# Substitutions in an antibody Fv directed at a thioredoxin family protein

The target was a thioredoxin family protein from an Actinomycetota bacterium. Its site consisted mainly of loops and neighbouring helices.

Target sequence: MSKIILLGANWCPVTQDAKNLFKSLKGEPGLNYEYVDIDSDKGKKLVDKFSVTDVPKTIVEDKIIFHGEPPKDKLIQLINKDT

Starting Fv: VH: EVQLVESGGGVVQPGRSLRLSCAASGFTLSDYPTHWVRQAPGRGLEWVAVIRTTEDNIHYVDSVKGRFTISRDNSKNTLYLQMNSLRAEDTAVYFCASAPSEEYSYPSYWGQGTLVTVSS VL: DIQMTQSPSSLSASVGDRVTITCRASQSFHNYINWYQQKPGKAPNLLIFATSRLQSGVPSRFSGSGSGTEFTLTISSLQPEDFAAYYCLQPGVLHSTFGQGTRLEIK

A model of the two together, with the target as the first chain:
Amino acid sequence: MSKIILLGANWCPVTQDAKNLFKSLKGEPGLNYEYVDIDSDKGKKLVDKFSVTDVPKTIVEDKIIFHGEPPKDKLIQLINKDT
Amino acid sequence: EVQLVESGGGVVQPGRSLRLSCAASGFTLSDYPTHWVRQAPGRGLEWVAVIRTTEDNIHYVDSVKGRFTISRDNSKNTLYLQMNSLRAEDTAVYFCASAPSEEYSYPSYWGQGTLVTVSS
Amino acid sequence: DIQMTQSPSSLSASVGDRVTITCRASQSFHNYINWYQQKPGKAPNLLIFATSRLQSGVPSRFSGSGSGTEFTLTISSLQPEDFAAYYCLQPGVLHSTFGQGTRLEIK
Repeated sequence: MSKIILLGANWCPVTQDAKNLFKSLKGEPGLNYEYVDIDSDKGKKLVDKFSVTDVPKTIVEDKIIFHGEPPKDKLIQLINKDT
Repeated sequence: EVQLVESGGGVVQPGRSLRLSCAASGFTLSDYPTHWVRQAPGRGLEWVAVIRTTEDNIHYVDSVKGRFTISRDNSKNTLYLQMNSLRAEDTAVYFCASAPSEEYSYPSYWGQGTLVTVSS
Repeated sequence: DIQMTQSPSSLSASVGDRVTITCRASQSFHNYINWYQQKPGKAPNLLIFATSRLQSGVPSRFSGSGSGTEFTLTISSLQPEDFAAYYCLQPGVLHSTFGQGTRLEIK
């Protein structure tokens, strides 16, 4: 089951919208999710690796899958695909 | 009441240094990203630098890298901008800005600005 | 880095007019922009954050919209106090970027 990374910033309102979306999906089987702040050690490496200029980003297996707040239906499809 | 007050501006010759201060009251400065923004006379706003909630998360506009240093003294609740090797194009009003909001951290509170003039 | 280009650079309009100011990004992004108003000799004031959300105390005649590369600030019916400079801001991960500004002047 692949880990889903939400790369974001606490000062970004779209990141907060994305966090709330992931929280609303805690009941989905197979959700494996981590929030990473751009200012953390891990976040800085991801920002550099992907040359990130804006947040949030949804990352799975070293690929950016969504930019901005993910569409709910597509996020559910992503979670279920990796079950 | 949230307040930001800049000081330390003045007239200096090219190549000299100045240190700007921004004293914050009504909130804890280190809890929010805090910025320096400048505006040359008759010109638009230019973002200069940010220090985020940890002191190792500092970013600058390219034109000031290596010359300016943003820092924060948490015990004094004060933001600083050390400006070295000043040039004529650094002439501007310098504002500090922060966003003490529990829900979202936007630059929504600004100081009055302090004028830096770099001339012979 | 994302560059923000505002248009128009200046605009003359009358009280009661509807005005639209545009900010165009050099590349698409899925974050947000802010809009600021600045009167002469004063610090900027936040009007709009997260592209379309009004800051507390801002009159409802101000609105924002947009996504991708194009963002707009609209004033539905100009008032005398609205003649000012307007700036968009893109808060970036490394750098934040202001548009070059729009002066809104009384006709």

Residues are numbered sequentially along each chain. Initially, the heavy chain met target Trp11, Asp39 and Lys44, the light chain met target Val14, Asp17, Thr53 and Asp54, and both reached target Pro13. All structures and binding changes were computed predictions, not measurements.

## 1. Light His30Ser

Light His30Ser, in CDR-L1, increased predicted affinity. The histidine had rested against target His67 and Gly68 while its backbone hydrogen-bonded to target Asp54. Serine kept that bond and added others to target Asp54, Lys57 and the backbone of Pro56 and Gly68. A small hydroxyl side chain apparently suited this polar spot, and the variant became the current lead.

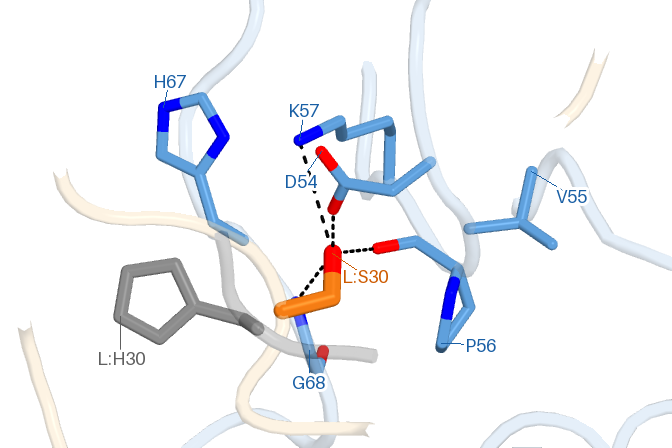
Light His30Ser is shown with the old side chain in gray, the new in orange, and target residues including Asp54, Lys57 and Gly68 in blue. Only one of the repeated predictions is pictured each time, with dashes for its possible hydrogen bonds; a bond that most other predictions lack is treated as absent in the text.

## 2. Heavy Asp56Trp

With heavy Asp56Trp, in CDR-H2, computed binding went down sharply. The aspartate had formed a salt bridge with target Lys44, which a bulky, neutral indole cannot do. That loss may have contributed, but the complex could not be modelled reliably.

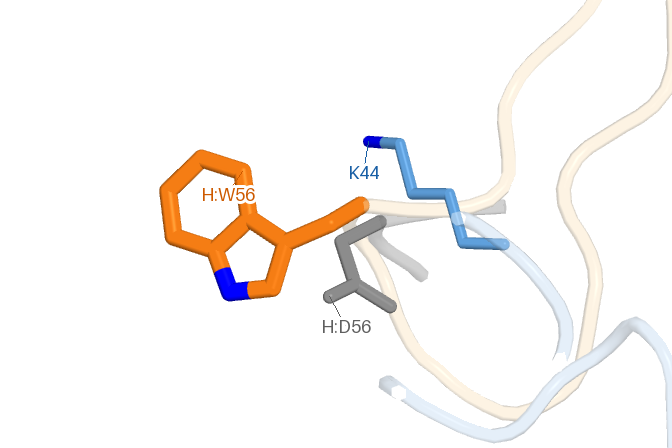
Heavy Asp56Trp is shown with target Lys44.

## 3. Heavy Ser105Thr + light Ser30Leu

Heavy Ser105Thr + light Ser30Leu produced a large decrease in predicted affinity. Heavy Ser105, in CDR-H3, had lain against target Trp11, and light Ser30 had hydrogen-bonded around target Asp54. Leucine lacks the hydroxyl for such bonds, a plausible cause, although no dependable structure emerged and the substitutions were not separated.

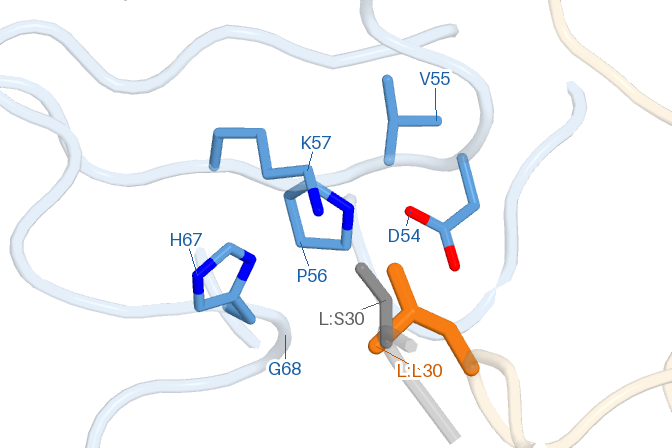
Light Ser30Leu is shown with target Asp54 through Lys57, His67 and Gly68.

## 4. Light Tyr32Asn

Computed binding went up with light Tyr32Asn, in CDR-L1. The tyrosine had covered target Cys12, Pro13 and Val14, whereas asparagine touched only Val14. Elsewhere, light framework residue Ile2 gained contact with target Thr53. Removing the ring may have let the light chain settle more favorably. This variant became the current lead.

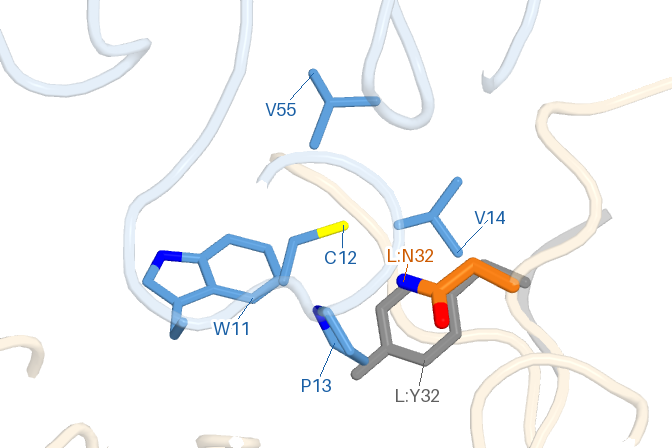
Light Tyr32Asn is shown with target Trp11 through Val14 and Val55.

## 5. Heavy Asp56Trp

Heavy Asp56Trp, repeated on the new lead, decreased predicted affinity. The salt bridge to target Lys44 disappeared, and the tryptophan found no lasting partner on the target. A charge pair seemingly had been surrendered with no packing in return.

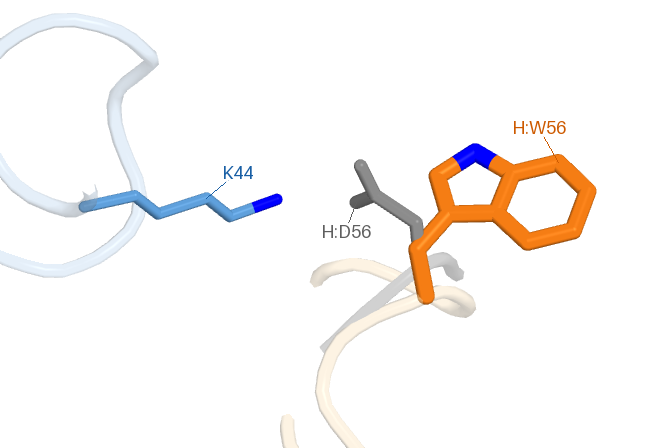
Heavy Asp56Trp is drawn with target Lys44.

## 6. Heavy Arg52Tyr + heavy Asp56Ser

The CDR-H2 pair heavy Arg52Tyr + heavy Asp56Ser sent computed binding far down. Tyrosine preserved the arginine's contact with target Trp11 and reached target Ile38, but the salt bridge to target Asp39 was gone. Serine only grazed target Lys44. New hydrogen bonds from heavy Thr53, Thr54 and Asn57 to target Asp39 apparently could not replace the lost charge pairs.

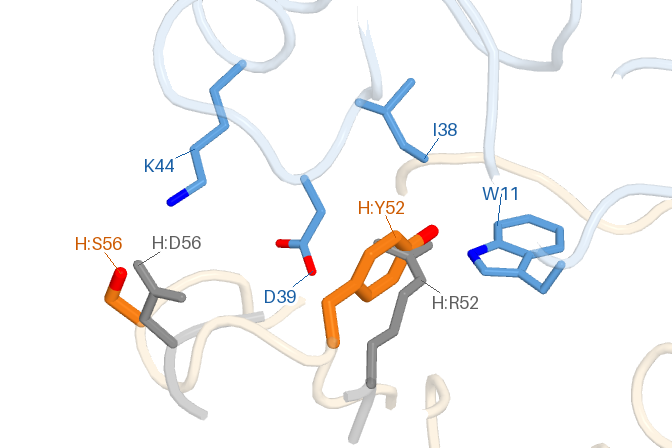
Heavy Arg52Tyr + heavy Asp56Ser is shown with target Trp11, Ile38, Asp39 and Lys44.

## 7. Heavy Asn57Leu + heavy Glu103Ile

Predicted affinity decreased with heavy Asn57Leu + heavy Glu103Ile. In CDR-H2, leucine stayed against target Asp39 but lacked the asparagine's hydrogen bond to target Lys44. In CDR-H3, isoleucine lost the glutamate's marginal contact with target Pro13. A hydrophobic leucine beside charged residues may have been unfavorable, though either substitution could have been responsible.

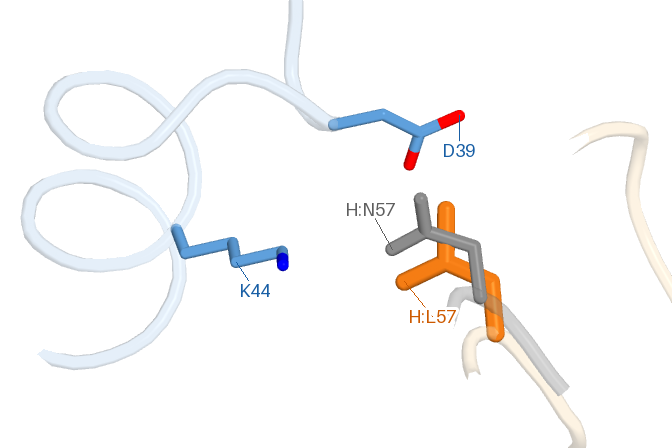
Heavy Asn57Leu is shown with target Asp39 and Lys44.

## 8. Light Phe29Ser + light Arg53Gln

After light Phe29Ser + light Arg53Gln, computed binding went down. In CDR-L1, serine replaced ring packing against target Asp54 with a hydrogen bond. In CDR-L2, glutamine lost the arginine's salt bridge to target Asp17 and made no persistent contact. Light Asn32 and Gln90 gained hydrogen bonds to the target, but the missing charge pair may have outweighed them.

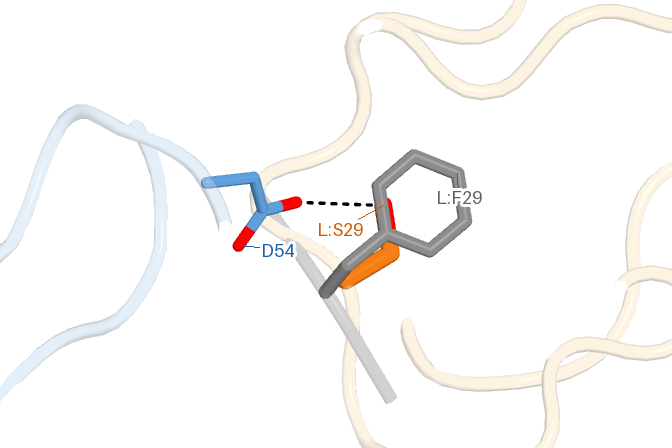
Light Phe29Ser is shown with target Asp54.

## 9. Heavy Ser105Arg + light Asn32Thr

Heavy Ser105Arg + light Asn32Thr decreased predicted affinity. Arginine leaned on target Trp11, which the serine had only brushed in the current lead, and threonine maintained contact with target Val14. These contacts did not explain the decrease.

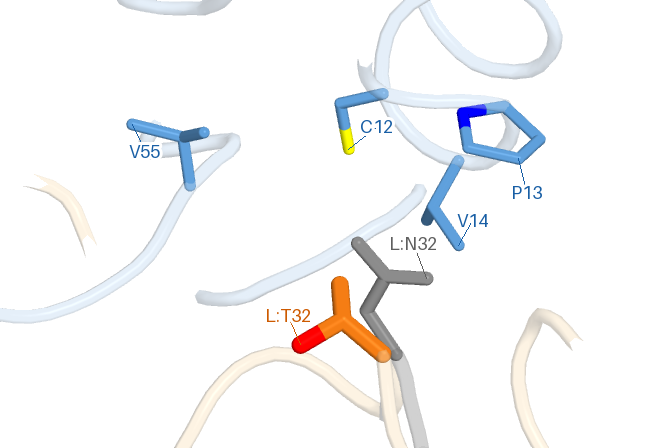
Light Asn32Thr is shown with target Cys12, Pro13, Val14 and Val55.

## 10. Heavy Pro33Asn + heavy Asn57Thr

Heavy Pro33Asn + heavy Asn57Thr increased predicted affinity. Heavy position 33, in CDR-H1, remained against target Trp11. Threonine stayed against target Asp39 without the hydrogen bond to target Lys44, so that bond appeared dispensable. Heavy Tyr104 gained contact with target Gln16, and light Val93 with target Val52, while light Ser30 lost its bond to target Lys57. A subtle repositioning may have underlain the gain, and both substitutions were carried forward.

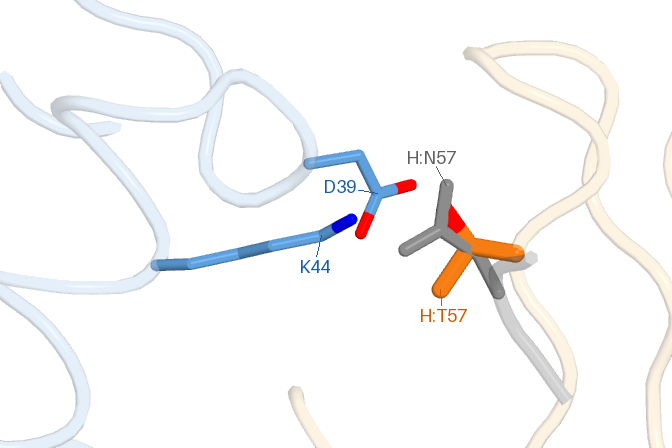
Heavy Asn57Thr is shown with target Asp39 and Lys44.

## 11. Heavy Asn33Pro

The reversion heavy Asn33Pro left computed binding essentially unchanged. Proline, like asparagine, sat against target Trp11. Because heavy Thr57 was still present, it was the likelier source of the preceding gain. The current lead kept heavy Asn33.

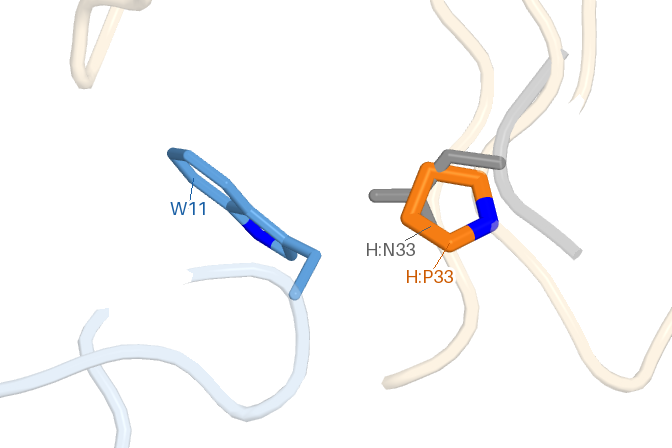
Heavy Asn33Pro is shown with target Trp11.

## 12. Heavy Tyr106Val + light Phe29Val

With heavy Tyr106Val + light Phe29Val, computed binding went up. The rings, in CDR-H3 and CDR-L1, had pressed against target Pro13 and Asp54, respectively, and the valines scarcely reached them. Light Gln27 gained a hydrogen bond to target Thr53, and light Asn32 bonded to the backbone of target Val14 and Val55. Light Ser30 lost its bonds to the backbone of target Pro56 and Gly68. Reduced bulk may have allowed CDR-L1 to reseat, although neither substitution was tested alone. Both entered the current lead.

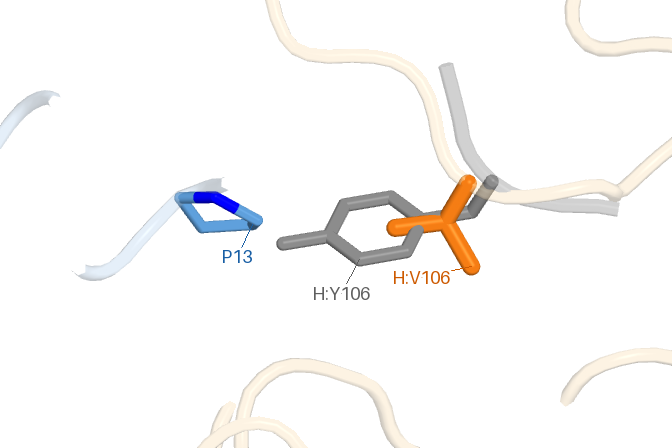
Heavy Tyr106Val is shown with target Pro13.

## 13. Heavy Thr54Leu

Predicted affinity held steady with heavy Thr54Leu, in CDR-H2. Leucine retained contact with target Asp39 and extended to target Asp37. Extra nonpolar surface against acidic residues presumably offered little, and the substitution was not kept.

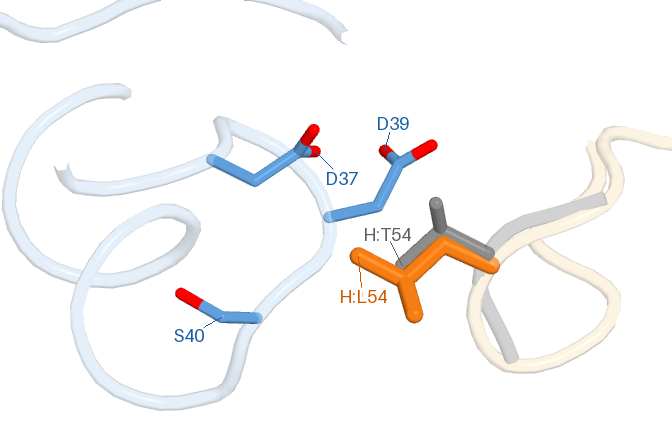
Heavy Thr54Leu is shown with target Asp37, Asp39 and Ser40.

## 14. Light Gln27Ile

Light Gln27Ile, in CDR-L1, made no appreciable difference to computed binding. The hydrogen bond to target Thr53 gave way to a glancing contact, suggesting that it had contributed little. The current lead retained glutamine.

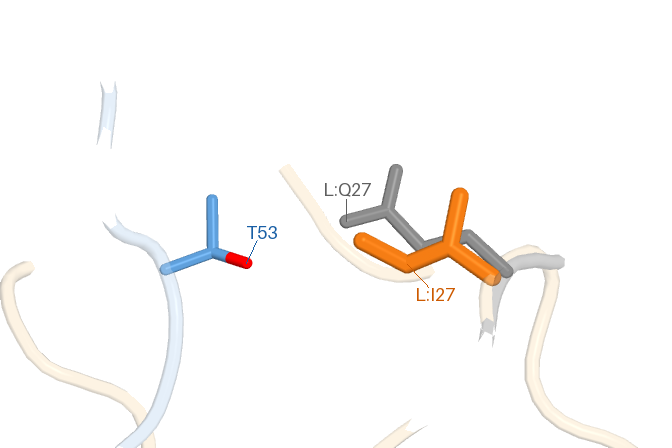
Light Gln27Ile is shown with target Thr53.

## 15. Light Val93Thr

For light Val93Thr, in CDR-L3, predicted affinity stayed about level. Threonine, similar in shape to valine, kept the main-chain hydrogen bond with target Thr53 and contacts with target Ile38 and Val52 through Asp54. It lost target Val47 but bonded to the backbone of target Val52, possibly an even exchange. Valine was retained.

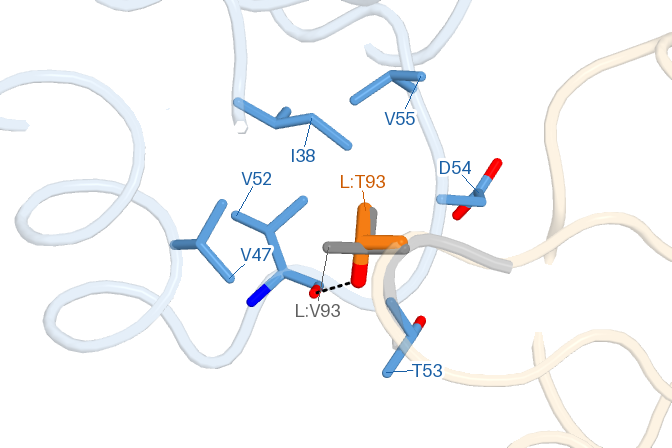
Light Val93Thr is shown with target Ile38, Val47 and Val52 through Val55.

## The resulting design and the site's preferences

Variant 12 was the best overall, with predicted affinity far above that of the starting Fv. It carried heavy Pro33Asn + Asn57Thr + Tyr106Val and light Phe29Val + His30Ser + Tyr32Asn, and its interface was modelled with confidence.

Final Fv: VH: EVQLVESGGGVVQPGRSLRLSCAASGFTLSDYNTHWVRQAPGRGLEWVAVIRTTEDTIHYVDSVKGRFTISRDNSKNTLYLQMNSLRAEDTAVYFCASAPSEEYSVPSYWGQGTLVTVSS VL: DIQMTQSPSSLSASVGDRVTITCRASQSVSNNINWYQQKPGKAPNLLIFATSRLQSGVPSRFSGSGSGTEFTLTISSLQPEDFAAYYCLQPGVLHSTFGQGTRLEIK

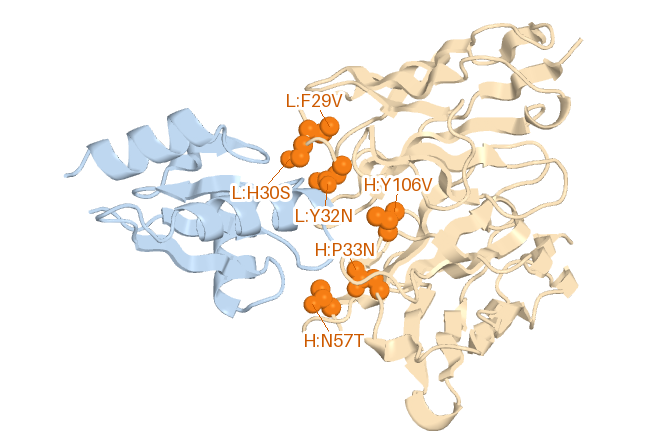
The whole final complex is shown with the target in pale blue, the binder in pale orange and side chains differing from the start as orange spheres.

The predictions favored compact polar side chains in CDR-L1: serine at light 30 beside target Asp54, and asparagine at light 32 against the backbone of target Val14 and Val55. Light 93 accepted either valine or threonine, both small and branched, while pairing its backbone with target Thr53. Valines were jointly preferred to aromatic rings at light 29 and heavy 106, and threonine appeared to suit heavy 57. Heavy 33, heavy 54 and light 27 tolerated the alternatives tried.

The predictions also favored complementary charges: heavy Arg52 against target Trp11 and Asp39, light Arg53 opposite target Asp17, and an acidic CDR-H2 residue near target Lys44. That partner was heavy Asp56 initially and heavy Glu55 in the final model, where it also lay near the like charge of target Asp41. Every variant that replaced a salt-bridging residue lowered computed binding, even when new hydrogen bonds formed. The changes to avoid were therefore neutralizing those residues, placing tryptophan at heavy 56 and, less certainly, placing leucine at light 30 or heavy 57.